Designing a minibinder for Cmr5

The target is CRISPR type III-B/RAMP module-associated protein Cmr5 from Clostridiaceae, possibly a single domain of it: MPNNAQIIEKVNELIELCNKNGYWQRRNKVGSSNIRGVASAIQNAECFKEVELYIKYKEAKRNGWDERIGTVTFANKILNHLNYLTNNIQEEKEKLQIASKYFGYLYWAVYTYNKD

The starting binder is: MKKRHSFAEGIRSMYRFAELEARYAAEPGSVTEADVEEFIREFREILPPELTPAAIRRMFGLES

Computed backbone of the complex, before any changes:
Amino acid sequence: MPNNAQIIEKVNELIELCNKNGYWQRRNKVGSSNIRGVASAIQNAECFKEVELYIKYKEAKRNGWDERIGTVTFANKILNHLNYLTNNIQEEKEKLQIASKYFGYLYWAVYTYNKD
Amino acid sequence: MKKRHSFAEGIRSMYRFAELEARYAAEPGSVTEADVEEFIREFREILPPELTPAAIRRMFGLES
Repeated sequence: MPNNAQIIEKVNELIELCNKNGYWQRRNKVGSSNIRGVASAIQNAECFKEVELYIKYKEAKRNGWDERIGTVTFANKILNHLNYLTNNIQEEKEKLQIASKYFGYLYWAVYTYNKD
Repeated sequence: MKKRHSFAEGIRSMYRFAELEARYAAEPGSVTEADVEEFIREFREILPPELTPAAIRRMFGLES
């Protein structure tokens, strides 16, 4: 089970990649309320595959989830982080906890940035 | 006068919070009311609305 600092590190990697690619200045960037919606959906998920499918669904609907940040999309970078953080985890409940924490920290970061 | 908040400040607050959580998990008595109040005072303006001072205090065993 990764500790919280390891999860925060991956969220920061996403933020830095987004910063480097001008993502937060785009009109269609993913906002904090959209992220909170994903975090809420994860709380109702029964397995990690549901989380992956939901993120792919968000990417298919576009709305900033499909925007490229270098060589990957915003959604795909998140999926890469979640798979990295969960690759040695067997229990679905633990994987869902990791995903929930990742999106919680991401929400915190984006909320902070959009404040004032 | 500085009025903006940055991603860096947000990330720093998350690391500080995680450090307090890790201390509490290892030894609950190691996180004092002063530690929690200092965290709240420093980062109140950038905490998401779900992390109220009361919720934070409860997480660290300071309110029943």

Every structure here is a computer model, and every binding outcome is a prediction drawn from it rather than a measurement.

1. If K3->R/R4->K were made in the binder, would predicted binding suffer? No, it would improve. Loop residue K3 only grazes target D116, whereas R3 lies against target Y113 and hydrogen-bonds to its backbone. K4 now brushes D116, and binder E45 gains a backbone hydrogen bond with target K115. Better anchoring at the target's C-terminal end may explain the gain. This design becomes the parent sequence, the best so far, against which later designs are compared.

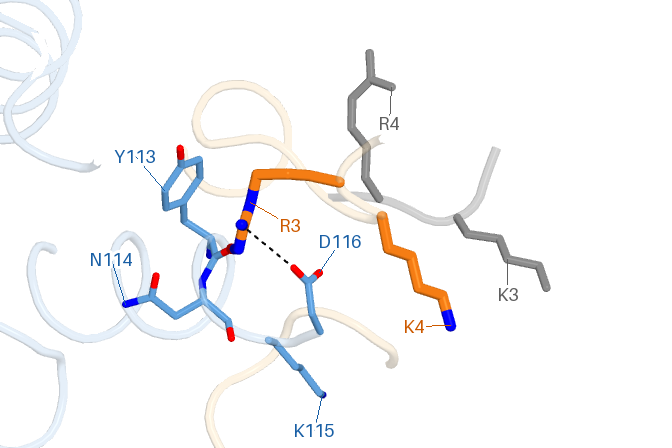
K3->R/R4->K near target Y113, K115 and D116, with the old binder laid onto the new pose, old side chains gray, new ones orange and target residues blue. Only one of the repeated predictions is pictured each time, with dashes for its possible hydrogen bonds; the text goes by what most predictions agree on, which may be fewer bonds.

2. Does the P49->I/L51->A variant lose predicted affinity? Yes, a great deal. In the binder's loop after helix 2, P49 rests on target Y111 and L51 on target W108. I49 scarcely reaches Y111, A51 makes no lasting contact, and binder I11 loses target I8. Reduced cover of the aromatic rings is a plausible cause.

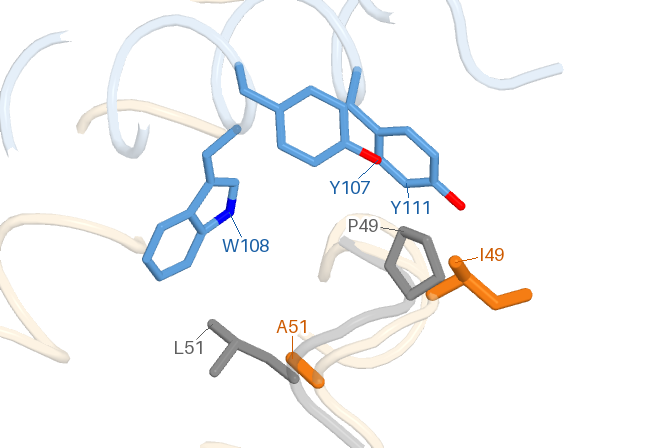
P49->I/L51->A beside target Y107, W108 and Y111.

3. With R3->M/P48->A, is the binder predicted to become less sticky? Yes, much less, and the model cannot place it reliably. Methionine lacks the hydrogen-bond donors of arginine's side chain, while alanine removes the proline ring that sits against target Y107 and W108. Either change could be responsible.

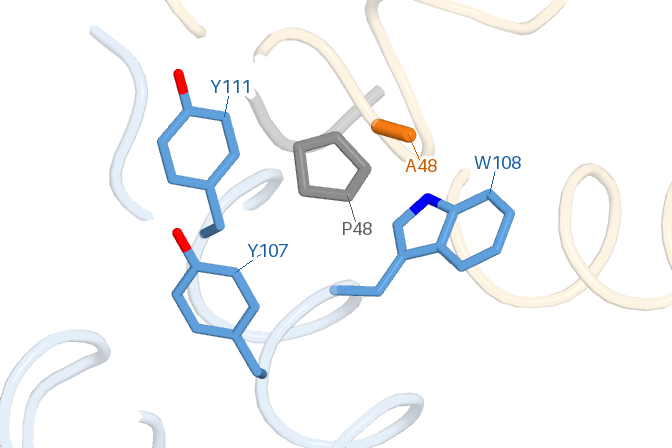
P48->A by target Y107, W108 and Y111, with the variant laid onto the earlier design's pose.

4. Is the M14->V/P49->M version a better predicted binder than the parent sequence? No, it is far poorer, with no dependable pose. From helix 1, binder M14 contacts target I8, Y105, W108 and A109. Branched valine may fit that spot or the helix badly, and methionine at 49 gives up proline's rigidity beside target Y111.

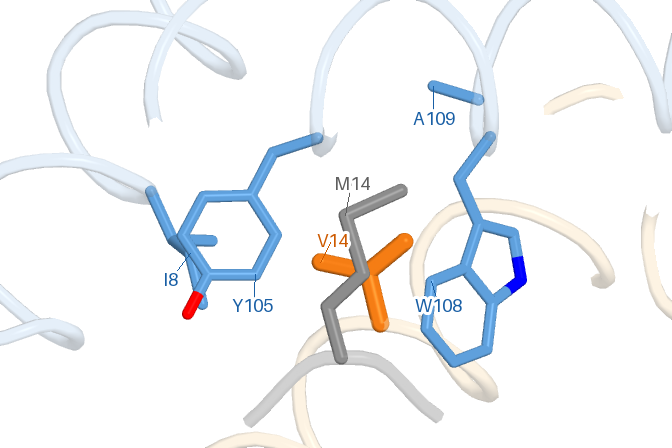
M14->V among target I8, Y105, W108 and A109.

5. How would F7->Q/E50->Q change modelled engagement with the target? It weakens sharply, leaving the binding mode uncertain. F7, on binder helix 1, sits among target I15, W24, A109 and Y113, a nonpolar setting unlikely to suit glutamine. Neutralizing binder E50 also removes the charge behind its salt bridge to target R36.

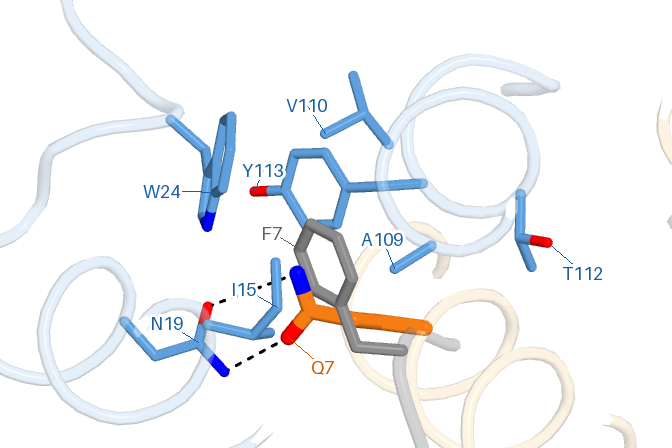
F7->Q near target I15, W24, A109 and Y113.

6. Could F7->E/Y15->E cost the binder some of its predicted grip? Yes, the grip loosens greatly, and no convincing complex emerges. Binder Y15, also on helix 1, lies against target A5 and I8. Both substitutions put a charge where an aromatic ring covers nonpolar surface, and shedding water from those charges is probably costly.

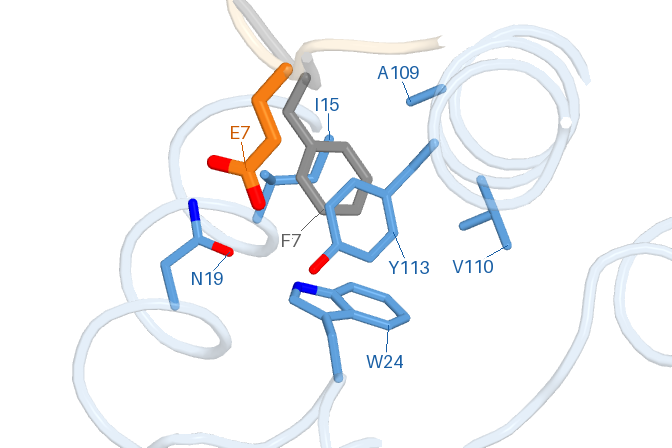
F7->E near target I15, W24 and Y113, with the variant laid onto the earlier design's pose.

7. If Y15->Q/L51->F were made, would predicted binding suffer? Yes, severely. Q15 loses target A5 and only skims I8, although F51 still meets target W108. Binder S13 and P48 pick up packing on target W108 and Y111, respectively, but the hydrogen bonds to target Y113 and K115 disappear. The new packing seems too little to offset the losses.

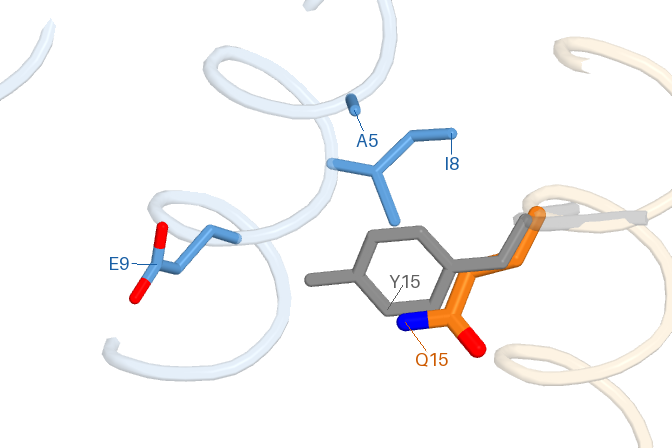
Y15->Q beside target A5, I8 and E9.

8. Does the Y15->I/F17->M variant lose computed affinity? Yes, it plainly does. Binder I15 keeps target I8 but no longer reaches A5. On the same helix, M17 takes over F17's contact with target W108, and binder P48 adds one with target Y111. The lost reach at position 15 is a possible cause, though M17 may contribute.

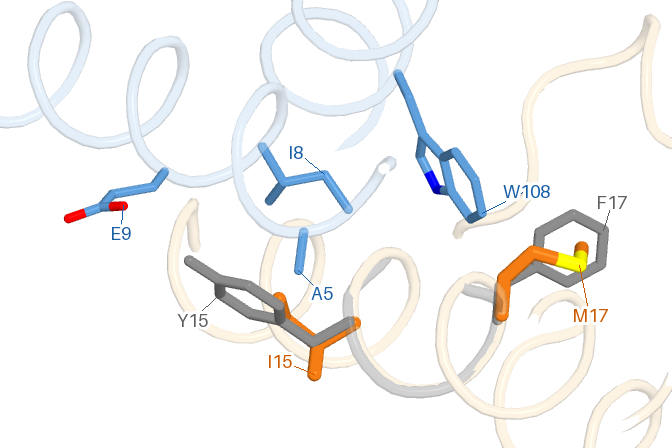
Y15->I/F17->M with target A5, I8 and W108.

9. With R3->N/S13->A, is the binder predicted to become less sticky? No, it becomes stickier. N3 preserves both the packing on target Y113 and the hydrogen bond to its backbone. In helix 1, A13 trades serine's hydrogen bond to target W108 for nonpolar contact, while binder L47 loses touch with that ring. Alanine's preference for helices may help as well. This design is the new parent sequence.

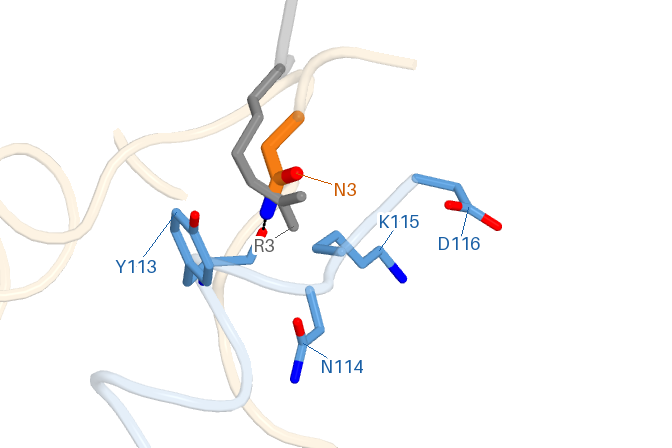
R3->N beside target Y113, N114, K115 and D116.

10. Is the H5->Y/F7->L version a better predicted binder than the parent sequence? No, it is much poorer, and its placement is unresolved. Binder loop residue H5 rests on target T112 and K115, where tyrosine may be too bulky. Leucine keeps position 7 nonpolar but may not fill the space between target I15, W24, A109, V110 and Y113.

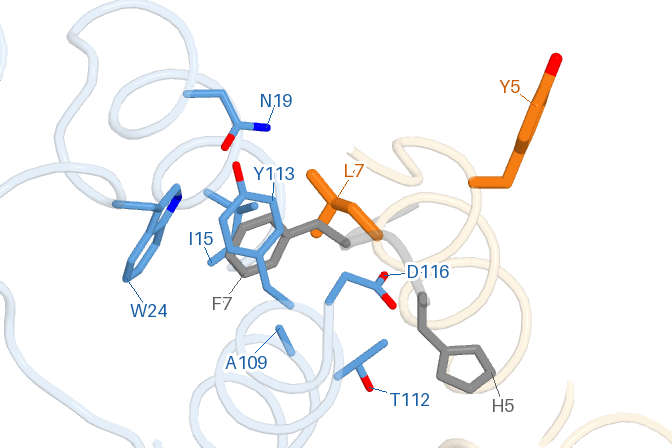
H5->Y/F7->L near target I15, W24, T112 and Y113.

11. How would F7->V/I46->V change modelled engagement? It weakens greatly. Of F7's target partners, V7 retains only Y113. Loop residue V46 behaves like I46, contacting target T112 and making a backbone hydrogen bond with target W108. Binder L47 regains W108, while binder H5 loses T112. The contacts point mainly to the space vacated at position 7, though that substitution is not tested alone.

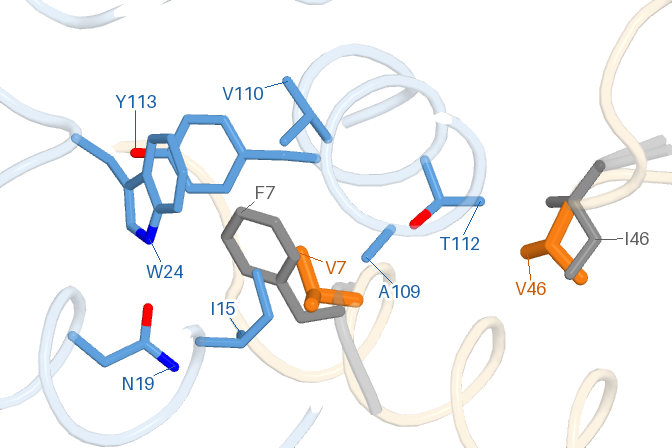
F7->V/I46->V with target I15, W24, T112 and Y113.

12. Could N3->S/A13->G cost the binder some of its predicted grip? Yes, much of it. S3 maintains the contacts with target Y113, but G13 hardly reaches target W108. The loss comes despite binder L47 returning to W108 and binder E50 hydrogen-bonding to target Y107. Glycine is the likelier cause, since it removes a methyl group from the interface and tends to destabilize helices.

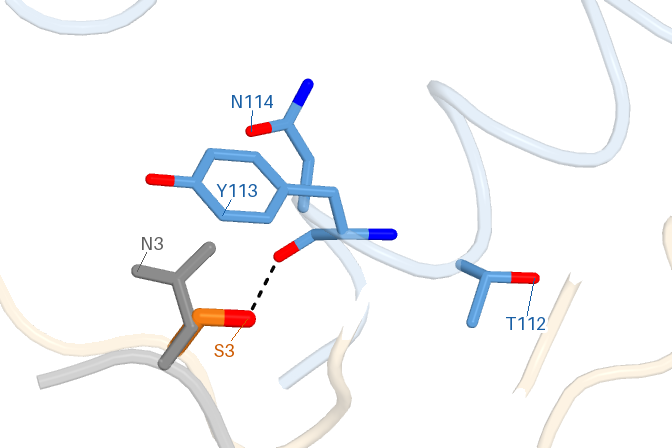
N3->S beside target T112, Y113 and N114.

13. If Y15->R/P49->L were made, would predicted binding suffer? Yes, heavily, and the model settles on no trustworthy arrangement. Arginine brings a flexible, charged side chain to the nonpolar target residues A5 and I8. Leucine frees a backbone that proline constrains beside target Y111. Their effects cannot be separated.

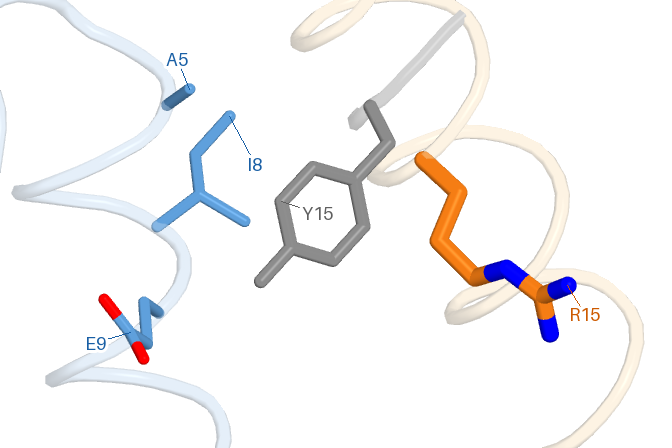
Y15->R near target A5, I8 and E9.

14. Does the M14->A/F17->L variant lose predicted affinity? No, it gains affinity. A14 gives up target A109 but keeps I8, Y105 and W108, and L17 still meets W108. Binder I11 now also reaches target I15 and A109, and binder F39, from helix 2, contacts W108. Smaller side chains may let the surfaces settle together more closely. Both substitutions carry forward into the parent sequence.

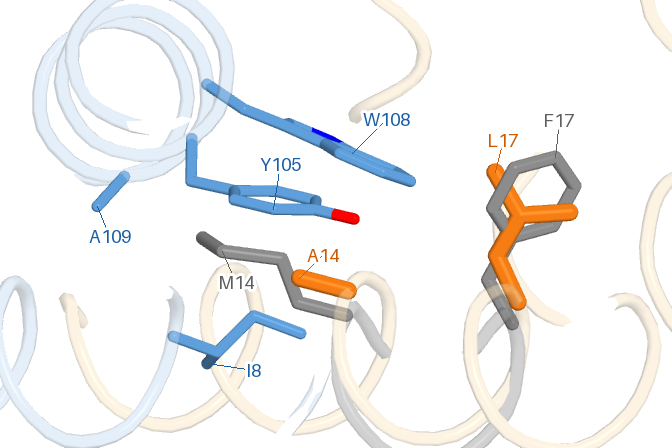
M14->A/F17->L among target I8, Y105, W108 and A109.

15. With E45->L/L51->Q, is the binder predicted to become less sticky? Yes, far less, with no reliable docking. Binder loop residue E45 only brushes target K115, though leucine would remove any attraction between their charges. Glutamine at 51 puts a polar group where leucine covers target W108, which may be the greater cost.

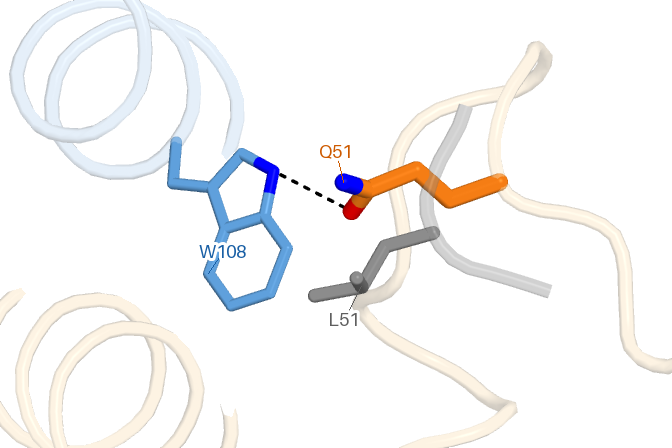
L51->Q beside target W108.

16. Is the E9->D/P49->L version a better predicted binder than the parent sequence? No, it is far poorer. In helix 1, D9 loses E9's faint contact with target T112, while L49 fails to stay on target Y111. Binder N3 also loses its hydrogen bond and packing with target Y113. The whole binder may sit differently, but the contacts do not show why.

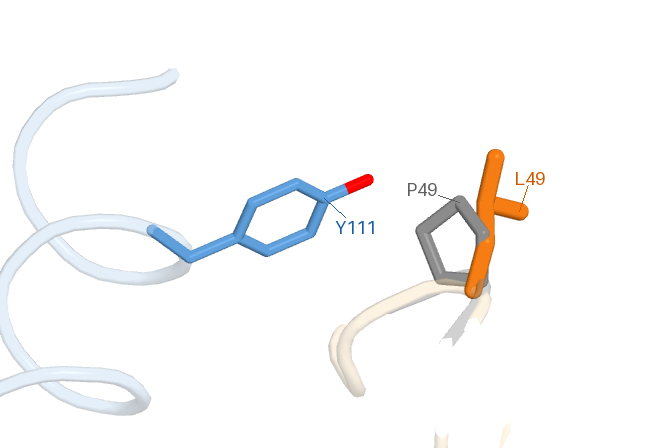
P49->L beside target Y111, with the old binder laid onto the new pose.

17. How would I11->H/A14->D change modelled engagement? It weakens drastically, and the pose becomes uncertain. Binder I11 lies against target I8, N12, I15 and A109, and A14 against I8, Y105 and W108. A polar ring and a negative charge probably both sit poorly on this largely hydrophobic surface.

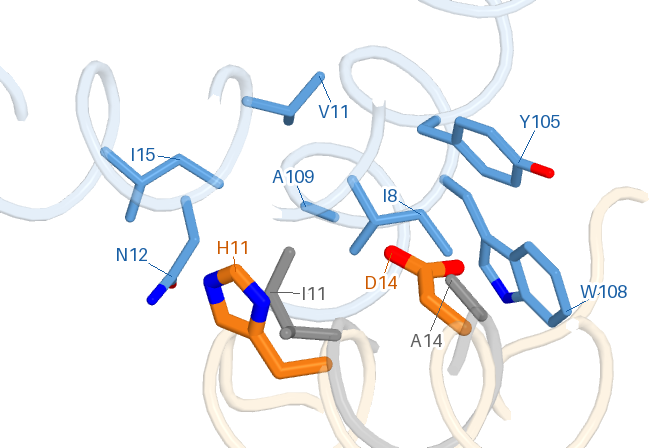
I11->H/A14->D near target I8, I15, Y105 and W108, with the variant laid onto the earlier design's pose.

18. Could F7->Y/P48->L cost the binder some of its predicted grip? Yes, the grip loosens greatly, and the model finds no credible fit. Tyrosine adds a hydroxyl that may crowd the site around target I15 and W24. Leucine replaces the compact proline nestled against target Y107, W108 and Y111, so the tyrosine cannot be singled out.

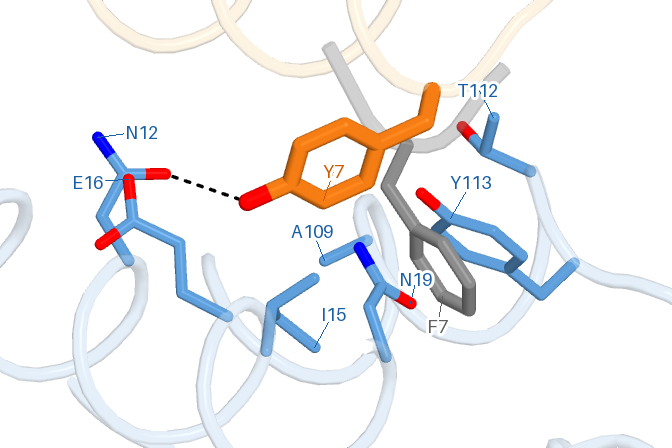
F7->Y near target I15, N19, A109 and Y113.

The best design overall is design 14, which differs from the start by K3->N/R4->K/S13->A/M14->A/F17->L. It is predicted to bind far better, with a confidently modelled interface: MKNKHSFAEGIRAAYRLAELEARYAAEPGSVTEADVEEFIREFREILPPELTPAAIRRMFGLES

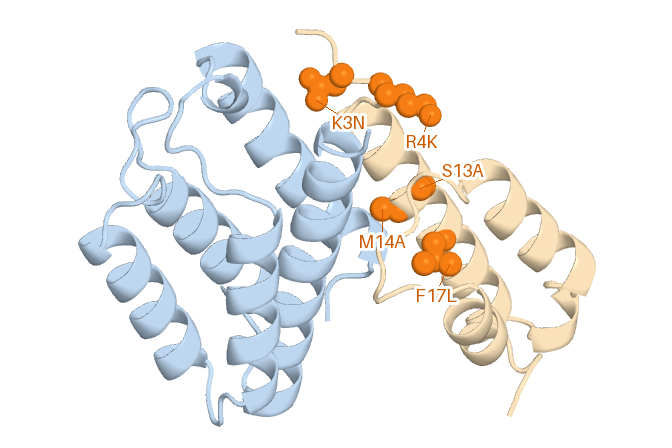
The whole final complex, with the target pale blue, the binder pale orange and side chains that differ from the start as orange spheres.

Because substitutions come in pairs, the preferences at single positions are inferences. The predictions favor a hydrophobic face on binder helix 1, with F7 against target I15, W24 and Y113, I11 against target I8 and I15, and Y15 over target A5 and I8. Around target W108, they favor alanine at binder positions 13 and 14 and leucine at 17, supported by F39 and L51.

In the binder's loops, the predictions favor keeping P48 and P49 against target Y107, W108 and Y111, E50 paired with target R36, and a hydrogen-bonding residue at position 3, such as asparagine, beside target Y113. They argue against polar or charged side chains on the hydrophobic face, glycine at 13, and replacing F7, Y15, L51 or either proline.